# Editing a minibinder against serine acetyltransferase

A phenylalanine stood out from the loops of the target, serine acetyltransferase from Stenotrophomonas. Its aromatic ring offered a nonpolar surface to a 65-residue minibinder, in a site that also held small hydrophobic side chains, accessible backbone and charges of both signs.

Target sequence: MTEVPATETLLSLLNADLRAARAGAEPSLMSGLARYFVDPGFATVVRYRLSVFARRFGKVGRVLSKLMWLYNVRVSACYLSPSSRIGPGLFLPHAAAVVVGDGVVAGRDLQLYQSVTLGQRGTQYPCIGDGVIIFAGACVLGSLQVGDEAVVGANAVVLRSVPPRSTVAGVPARELAGK

Starting binder sequence: DLEEMVKQLRRLLKRRPINRRQRRRMERLLDDAERMVAQIKENGSDPEDRSVVLQLLQSIFEYLQ

Folding the sequences together gives this model.
Amino acid sequence: MTEVPATETLLSLLNADLRAARAGAEPSLMSGLARYFVDPGFATVVRYRLSVFARRFGKVGRVLSKLMWLYNVRVSACYLSPSSRIGPGLFLPHAAAVVVGDGVVAGRDLQLYQSVTLGQRGTQYPCIGDGVIIFAGACVLGSLQVGDEAVVGANAVVLRSVPPRSTVAGVPARELAGK
Amino acid sequence: DLEEMVKQLRRLLKRRPINRRQRRRMERLLDDAERMVAQIKENGSDPEDRSVVLQLLQSIFEYLQ
């Protein structure tokens, strides 16, 4: 591991996000600039990352974070809380009406389709692993864990923890596999 | 009818230029859907199972968009 935590720097996060948006293609400054202006999903992620990063700079930073969040909401209709912690490689294939609540923690390579809600039940938020895909319209609510590489099917309502590498679907969501 | 939808999605996925990891994940999703279609065909009557299959197929459609 390098002495600088690569996954925590703003640039390393943005490069991983760009790589995710470009199906693994190598990130560069020019490709990042171009993608921002033509890919609403990537642009939404960039604005989210800036809003989170700004919080590092005291009271002024918190104000700037709220302004960036508000701008992101107004241009994308996505509510990605700057208090959430989402790992590198966040990908929004169809960025519209995505909601990520304040206490959400997620690993790397998360994919969130349109109209997904990652929200609380009571005061607790979900914890999401690496490589998870959450398809359009799904809701993941409350204190639960979504295991690495899990898939949440479209319009599923997840109210219980999801094992790693499993697929859940339905309302309420249930595990699908060899049963 | 659901069987034909699964077959069509599998053909479309086969032609999609995606990496090996993503292909395996989508193929598993199709396998789950196919298994459930077979269960519905044999047992015939659970509307929740039909809804789940449609959710899986919708997920794959969204992925292929």

All structures and shifts in binding described here came from computation, not from experiment.

That phenylalanine, Phe135, initially touched Met26 and Leu29 on the binder's helix 2, and Ser59 and Tyr63 on its helix 3. Salt bridges linked binder Arg21 and Arg25 to target Glu149, and binder Asp49 to target Arg174. Each step edited the best binder so far, called the reference, and was compared with it.

## Step 1: leucine 56 to histidine

Changing leucine 56 to histidine in helix 3 decreased predicted affinity. The leucine had rested against target Leu176, whereas the variant could not be placed reliably on the target. A polar ring probably suited this hydrophobic spot poorly, and the starting design remained the reference.

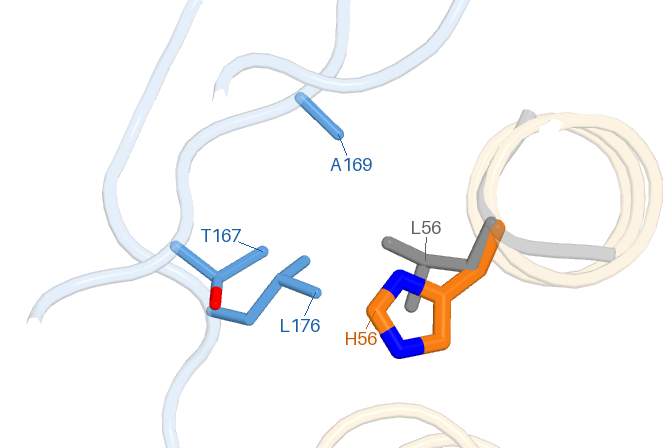
Leucine 56 to histidine, with the old side chain in gray, the new one in orange, and target Thr167, Ala169 and Leu176 in blue. Dashes in these pictures mark polar contacts in a single prediction; the text counts only contacts that most of the models share.

## Step 2: arginine 35 to serine

Predicted affinity held steady when helix 2 received the edit arginine 35 to serine. The arginine had only grazed target Ala177, and serine made no lasting contact, so there was apparently little to lose. The edit was not kept.

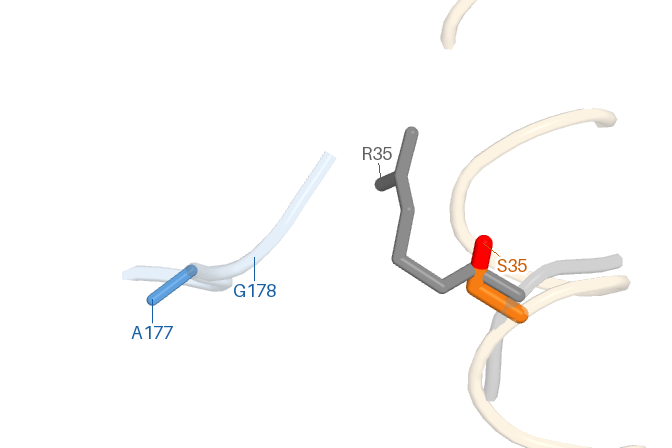
Arginine 35 to serine, with target Ala177 and Gly178.

## Step 3: leucine 29 to tryptophan and aspartate 32 to isoleucine

Together, leucine 29 to tryptophan and aspartate 32 to isoleucine sharply decreased predicted affinity. On helix 2, Leu29 had nestled against target Phe135, Val151 and Thr167, while Asp32 had brushed Thr167, Leu176 and Ala177. The variant had no dependable binding position and was dropped. Crowding by tryptophan or loss of the carboxylate could have been responsible.

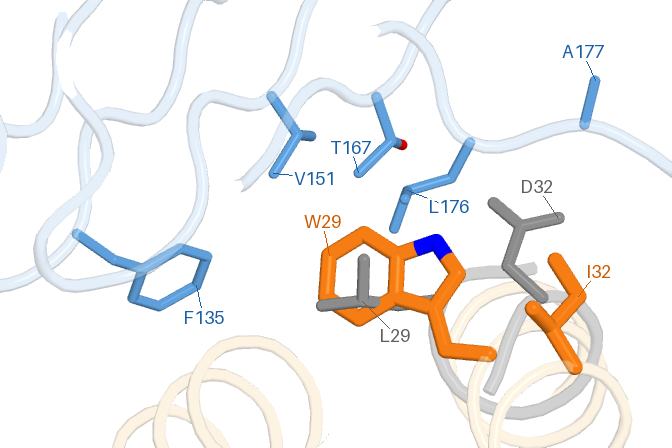
Leucine 29 to tryptophan and aspartate 32 to isoleucine, with target Phe135, Val151, Thr167 and Leu176.

## Step 4: glutamine 55 to leucine and serine 59 to tryptophan

A large decrease in predicted affinity followed glutamine 55 to leucine and serine 59 to tryptophan, both in helix 3. The original residues had hydrogen-bonded to the target backbone, Gln55 at Gly170 and Ser59 at Ala154. No convincing complex emerged, and the pair was discarded. Leucine's side chain cannot hydrogen-bond, and tryptophan may have been too bulky beside target Phe135, but these effects were not separated.

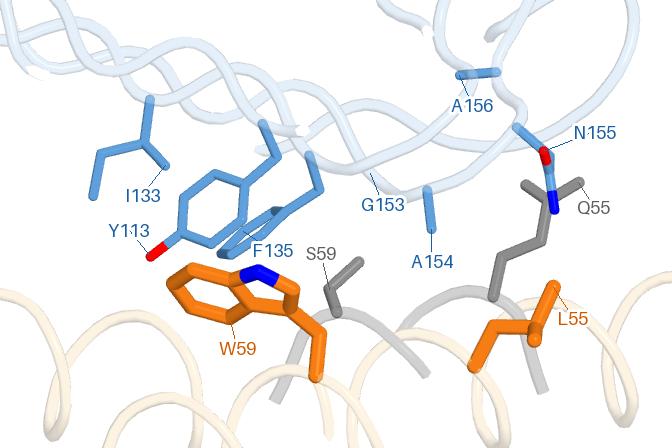
Glutamine 55 to leucine and serine 59 to tryptophan, with target residues including Phe135, Ala154 and Asn155.

## Step 5: arginine 35 to alanine

Editing arginine 35 to alanine left predicted affinity about the same. Like serine, alanine found no persistent partner on the target, again suggesting a peripheral position. The reference kept its arginine.

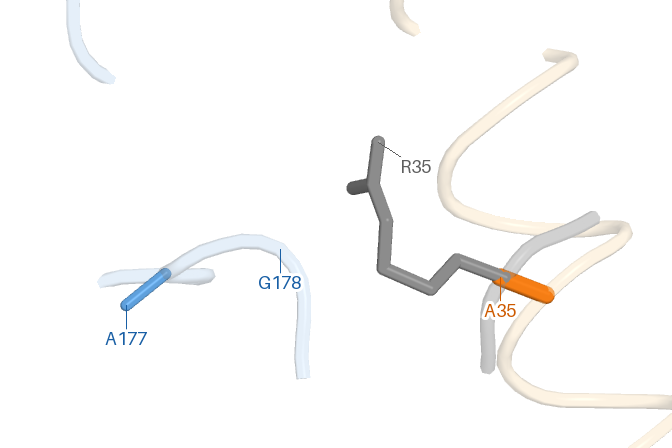
Arginine 35 to alanine, with target Ala177 and Gly178.

## Step 6: glutamine 55 to phenylalanine

With glutamine 55 to phenylalanine, predicted affinity hardly moved. The ring still lay against target Ala154 and Asn155, but the hydrogen bond to the Gly170 backbone disappeared, and binder Val52 lost touch with target Leu176. That bond seemed dispensable, or was offset by the ring's packing. The reference stood.

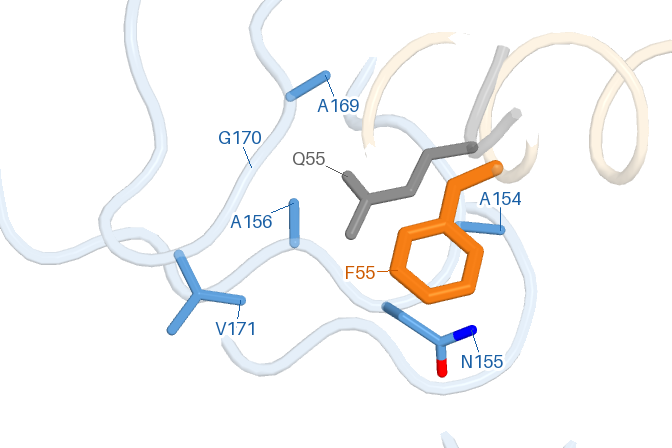
Glutamine 55 to phenylalanine, with target residues including Ala154, Asn155 and Gly170.

## Step 7: arginine 25 to tyrosine and serine 59 to valine

Predicted affinity decreased steeply with arginine 25 to tyrosine and serine 59 to valine. From helix 2, Arg25 had formed a salt bridge with target Glu149, leaned on Ile133 and hydrogen-bonded to the backbone of Gly131, Glu149 and Ala150. The variant's placement was uncertain, and neither edit was kept. Losing that network may have mattered, as may putting a branched side chain in serine's place beside target Phe135.

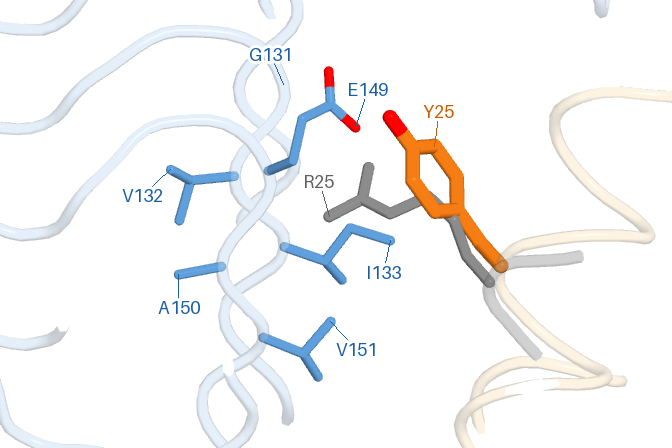
Arginine 25 to tyrosine, with the variant laid onto the earlier design's pose beside target Gly131, Ile133, Glu149 and Ala150.

## Step 8: methionine 36 to glutamate and tyrosine 63 to histidine

Together, methionine 36 to glutamate and tyrosine 63 to histidine increased predicted affinity. On helix 2, Glu36 preserved methionine's contact with target Leu176 while adding a salt bridge to Arg174 and a hydrogen bond to the Ala177 backbone. On helix 3, His63 stayed against target Phe135 and gained a hydrogen bond to Tyr113. Each edit thus added polar bonding without giving up packing, and either could have helped.

Elsewhere, binder Arg28 replaced Arg25 in a salt bridge with target Glu149, binder Asp32 settled against target Thr167, and binder Val52 traded target Leu176 for Gly170. This design became the reference.

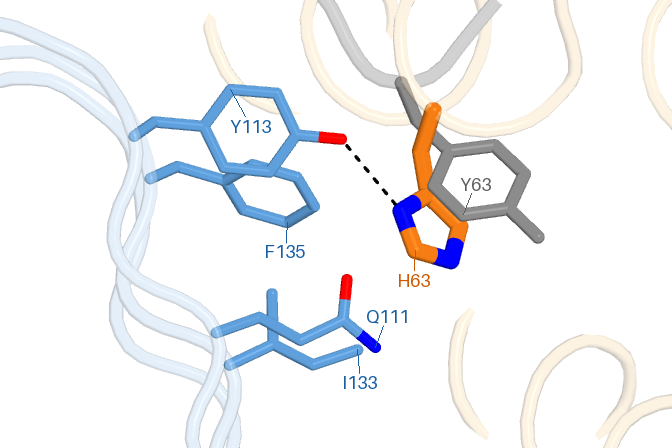
Tyrosine 63 to histidine, with target Gln111, Tyr113, Ile133 and Phe135.

## Step 9: serine 59 to threonine

Changing serine 59 to threonine greatly decreased predicted affinity. Serine had sat against target Phe135, but the variant yielded no trustworthy arrangement and was set aside. Threonine retains the hydroxyl and adds only a methyl group, so lack of room was the likely cause. That reading also fitted the earlier pairs containing tryptophan or valine here.

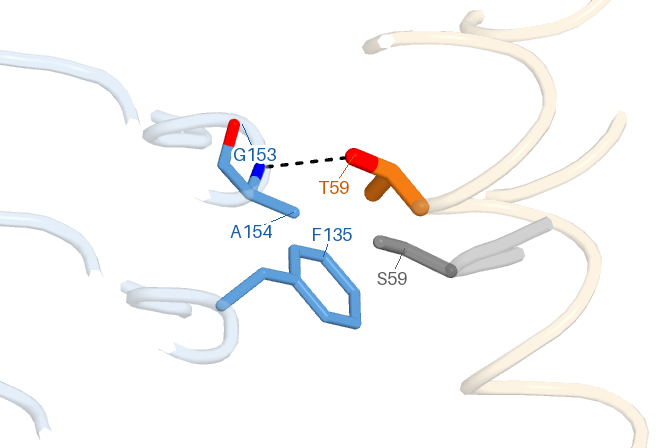
Serine 59 to threonine, with target Phe135, Gly153 and Ala154.

## Step 10: glutamine 22 to aspartate and leucine 29 to alanine

An increase in predicted affinity came with glutamine 22 to aspartate and leucine 29 to alanine, both in helix 2. Gln22 had lacked a stable contact, and Asp22 only skimmed target Gln111 and Ile133. Ala29 gave up leucine's packing against target Val151 and Thr167, retaining a faint touch on the latter.

These contacts alone did not explain the gain, but neighbors may have settled more favorably. Binder Arg21 gained a salt bridge to target Asp109, and binder Met26 regained target Phe135, although binder Arg25 lost its bonds to the target backbone at Glu149 and Ala150. Both edits were carried forward.

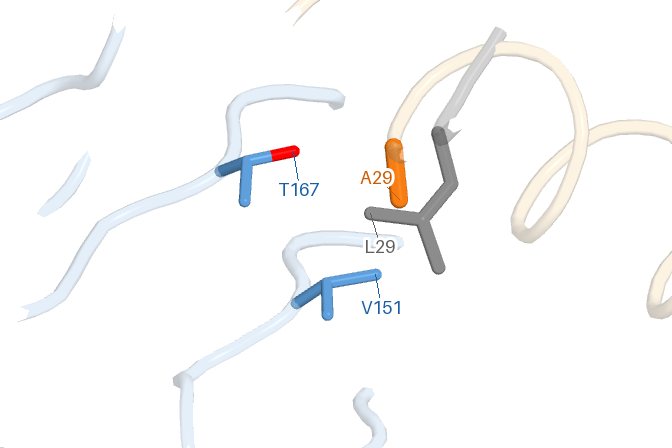
Leucine 29 to alanine, with target Val151 and Thr167.

## Step 11: aspartate 32 to asparagine and histidine 63 to tryptophan

Combining aspartate 32 to asparagine with histidine 63 to tryptophan caused a large decrease in predicted affinity. Asp32 had hydrogen-bonded to both the side chain and backbone of target Thr167, and Asn32 lost the backbone bond. Trp63 kept contact with target Tyr113 and Phe135 and reached Ile133, but its hydrogen bond went to Gln111 instead of Tyr113. The lost charge, altered bonding or larger ring could each have hurt, and the pair was rejected.

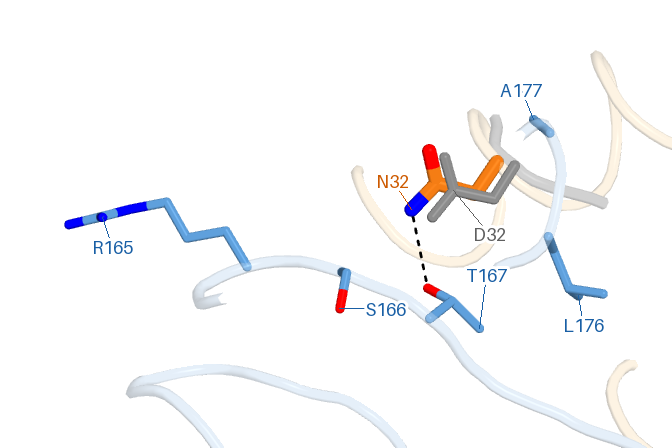
Aspartate 32 to asparagine, with target residues including Arg165, Ser166 and Thr167.

## Step 12: arginine 28 to glutamate

Predicted affinity decreased on changing arginine 28 to glutamate in helix 2. Arginine had paired with target Glu149 and lain along Arg165, whereas glutamate formed a salt bridge with Arg165. The exchange was apparently unequal, perhaps because it put a negative charge near target Glu149. The reference retained Arg28.

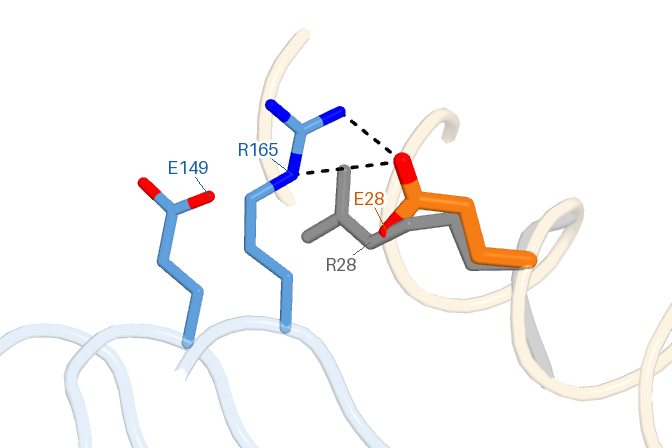
Arginine 28 to glutamate, with target Glu149 and Arg165.

## Step 13: valine 52 to alanine

In helix 3, valine 52 to alanine made no appreciable difference to predicted affinity. Valine had touched target Ala169 and Gly170, while alanine reached only Ala169. The Gly170 contact seemed to contribute little, and the edit was not adopted.

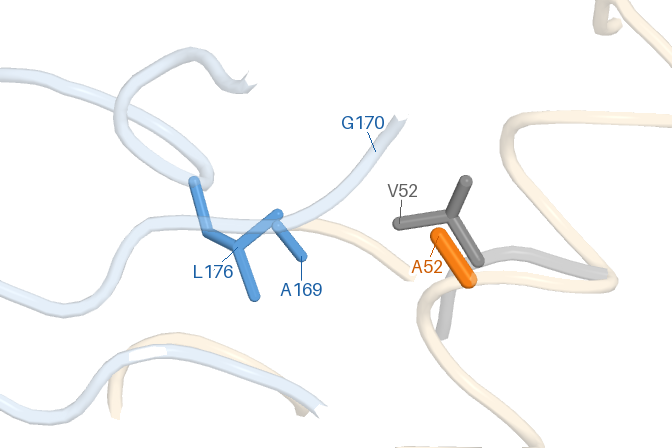
Valine 52 to alanine, with target Ala169, Gly170 and Leu176.

## Step 14: arginine 25 to isoleucine

Editing arginine 25 to isoleucine increased predicted affinity. By then, arginine touched target Gly131, Ile133 and Glu149 and hydrogen-bonded to the Gly131 backbone, but had no salt bridge. Isoleucine simply rested against Glu149, while binder Asp22 gained a hydrogen bond to target Gln111. A compact nonpolar side chain may have avoided the cost of partly burying an unpaired charge and made room for that bond. This variant became the reference.

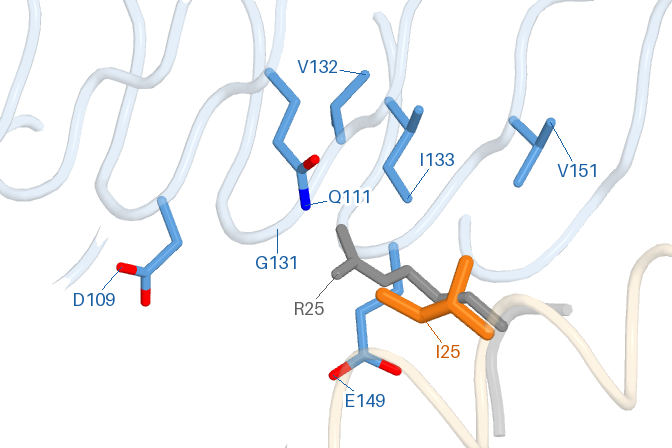
Arginine 25 to isoleucine, with target residues including Gln111, Gly131, Ile133 and Glu149.

## Step 15: valine 52 to alanine

Repeated on the new reference, valine 52 to alanine left predicted affinity essentially unchanged. Contact with target Ala169 again survived while that with Gly170 vanished. Valine stayed.

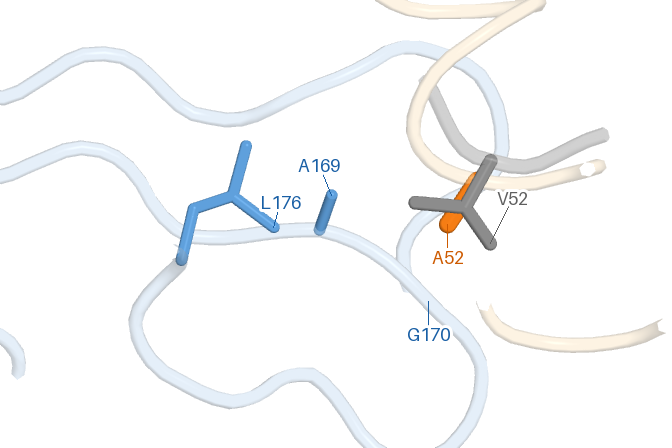
Valine 52 to alanine, beside target Ala169, Gly170 and Leu176.

## Step 16: glutamine 39 to arginine

Predicted affinity stayed level after glutamine 39 to arginine in helix 2. Glutamine had scarcely reached target Ala177, and arginine brought its positive charge near target Arg174. Solvent may have softened the repulsion at this edge. The edit was left behind.

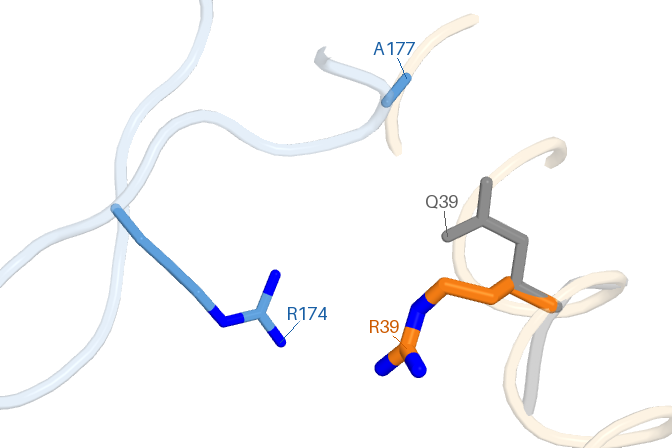
Glutamine 39 to arginine, with target Arg174 and Ala177.

## Step 17: valine 52 to alanine and leucine 56 to isoleucine

Pairing valine 52 to alanine with leucine 56 to isoleucine gave much the same predicted affinity. Ala52 again touched only target Ala169. Leu56 had contacted target Phe135 and Thr167, whereas Ile56 met Thr167, Ala169 and Leu176. Binder Arg28 gained hydrogen bonds to the target backbone, while Asp32 and Gln55 lost hydrogen bonding. Unlike histidine, another aliphatic residue seemed acceptable at position 56, but the reference was unchanged.

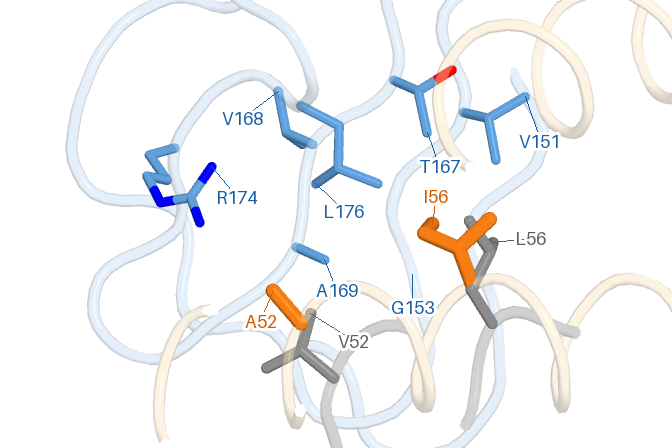
Valine 52 to alanine and leucine 56 to isoleucine, with target residues including Thr167, Ala169 and Leu176.

## Step 18: lysine 41 to arginine

Changing lysine 41 to arginine in helix 2 had no clear effect on predicted affinity. Both side chains were positive and neither engaged the target consistently. The lysine was retained.

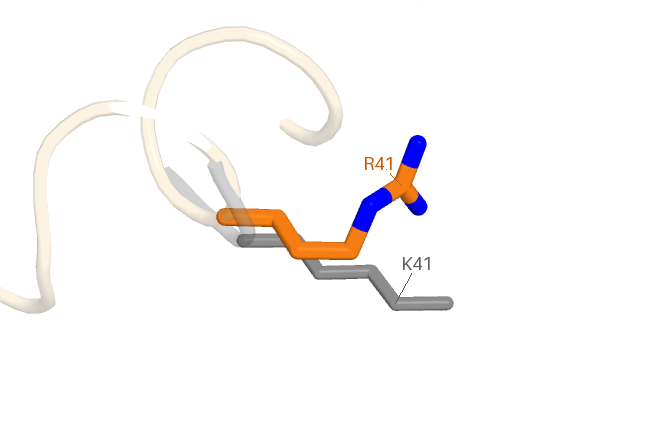
Lysine 41 to arginine, with no target residue near enough to be drawn.

## The resulting design

The best design was the one from step 14, whose predicted affinity had increased greatly over the start and whose interface was modelled with confidence. It carried glutamine 22 to aspartate, arginine 25 to isoleucine, leucine 29 to alanine, methionine 36 to glutamate and tyrosine 63 to histidine.

Final binder sequence: DLEEMVKQLRRLLKRRPINRRDRRIMERALDDAEREVAQIKENGSDPEDRSVVLQLLQSIFEHLQ

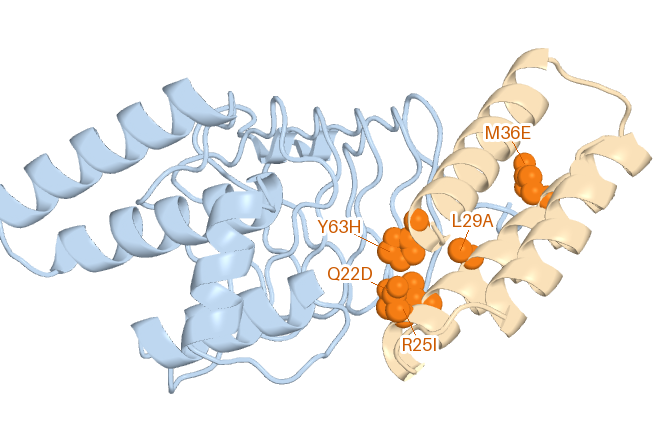
The whole final complex, with the target in pale blue, the binder in pale orange, and side chains that differ from the start as orange spheres.

## What this target wanted from a binder

The predictions favored a close fit around target Phe135, supplied by binder Met26, Leu56, Ser59, Ile60 and His63. They preferred a very small side chain at position 59, an aliphatic one at 56 and, once its salt bridge had gone, isoleucine over arginine at 25.

Around that core, they favored complementary polar groups. Binder Arg21, Arg24 and Arg28 met target Glu149, while binder Glu36 and Asp49 met target Arg174. Binder Asp22, Asp32 and His63 hydrogen-bonded to target Gln111, Thr167 and Tyr113, respectively. Glu36 with His63, and Asp22 with Ala29, were supported only as pairs.

Single edits at binder positions 35, 39, 41, 52 and 55 changed little. The predictions argued against enlarging Ser59, placing histidine at 56 or reversing the charge at 28. Less certainly, because the evidence came from paired edits, they also disfavored tyrosine at 25, tryptophan at 29 or 63, and replacing Asp32.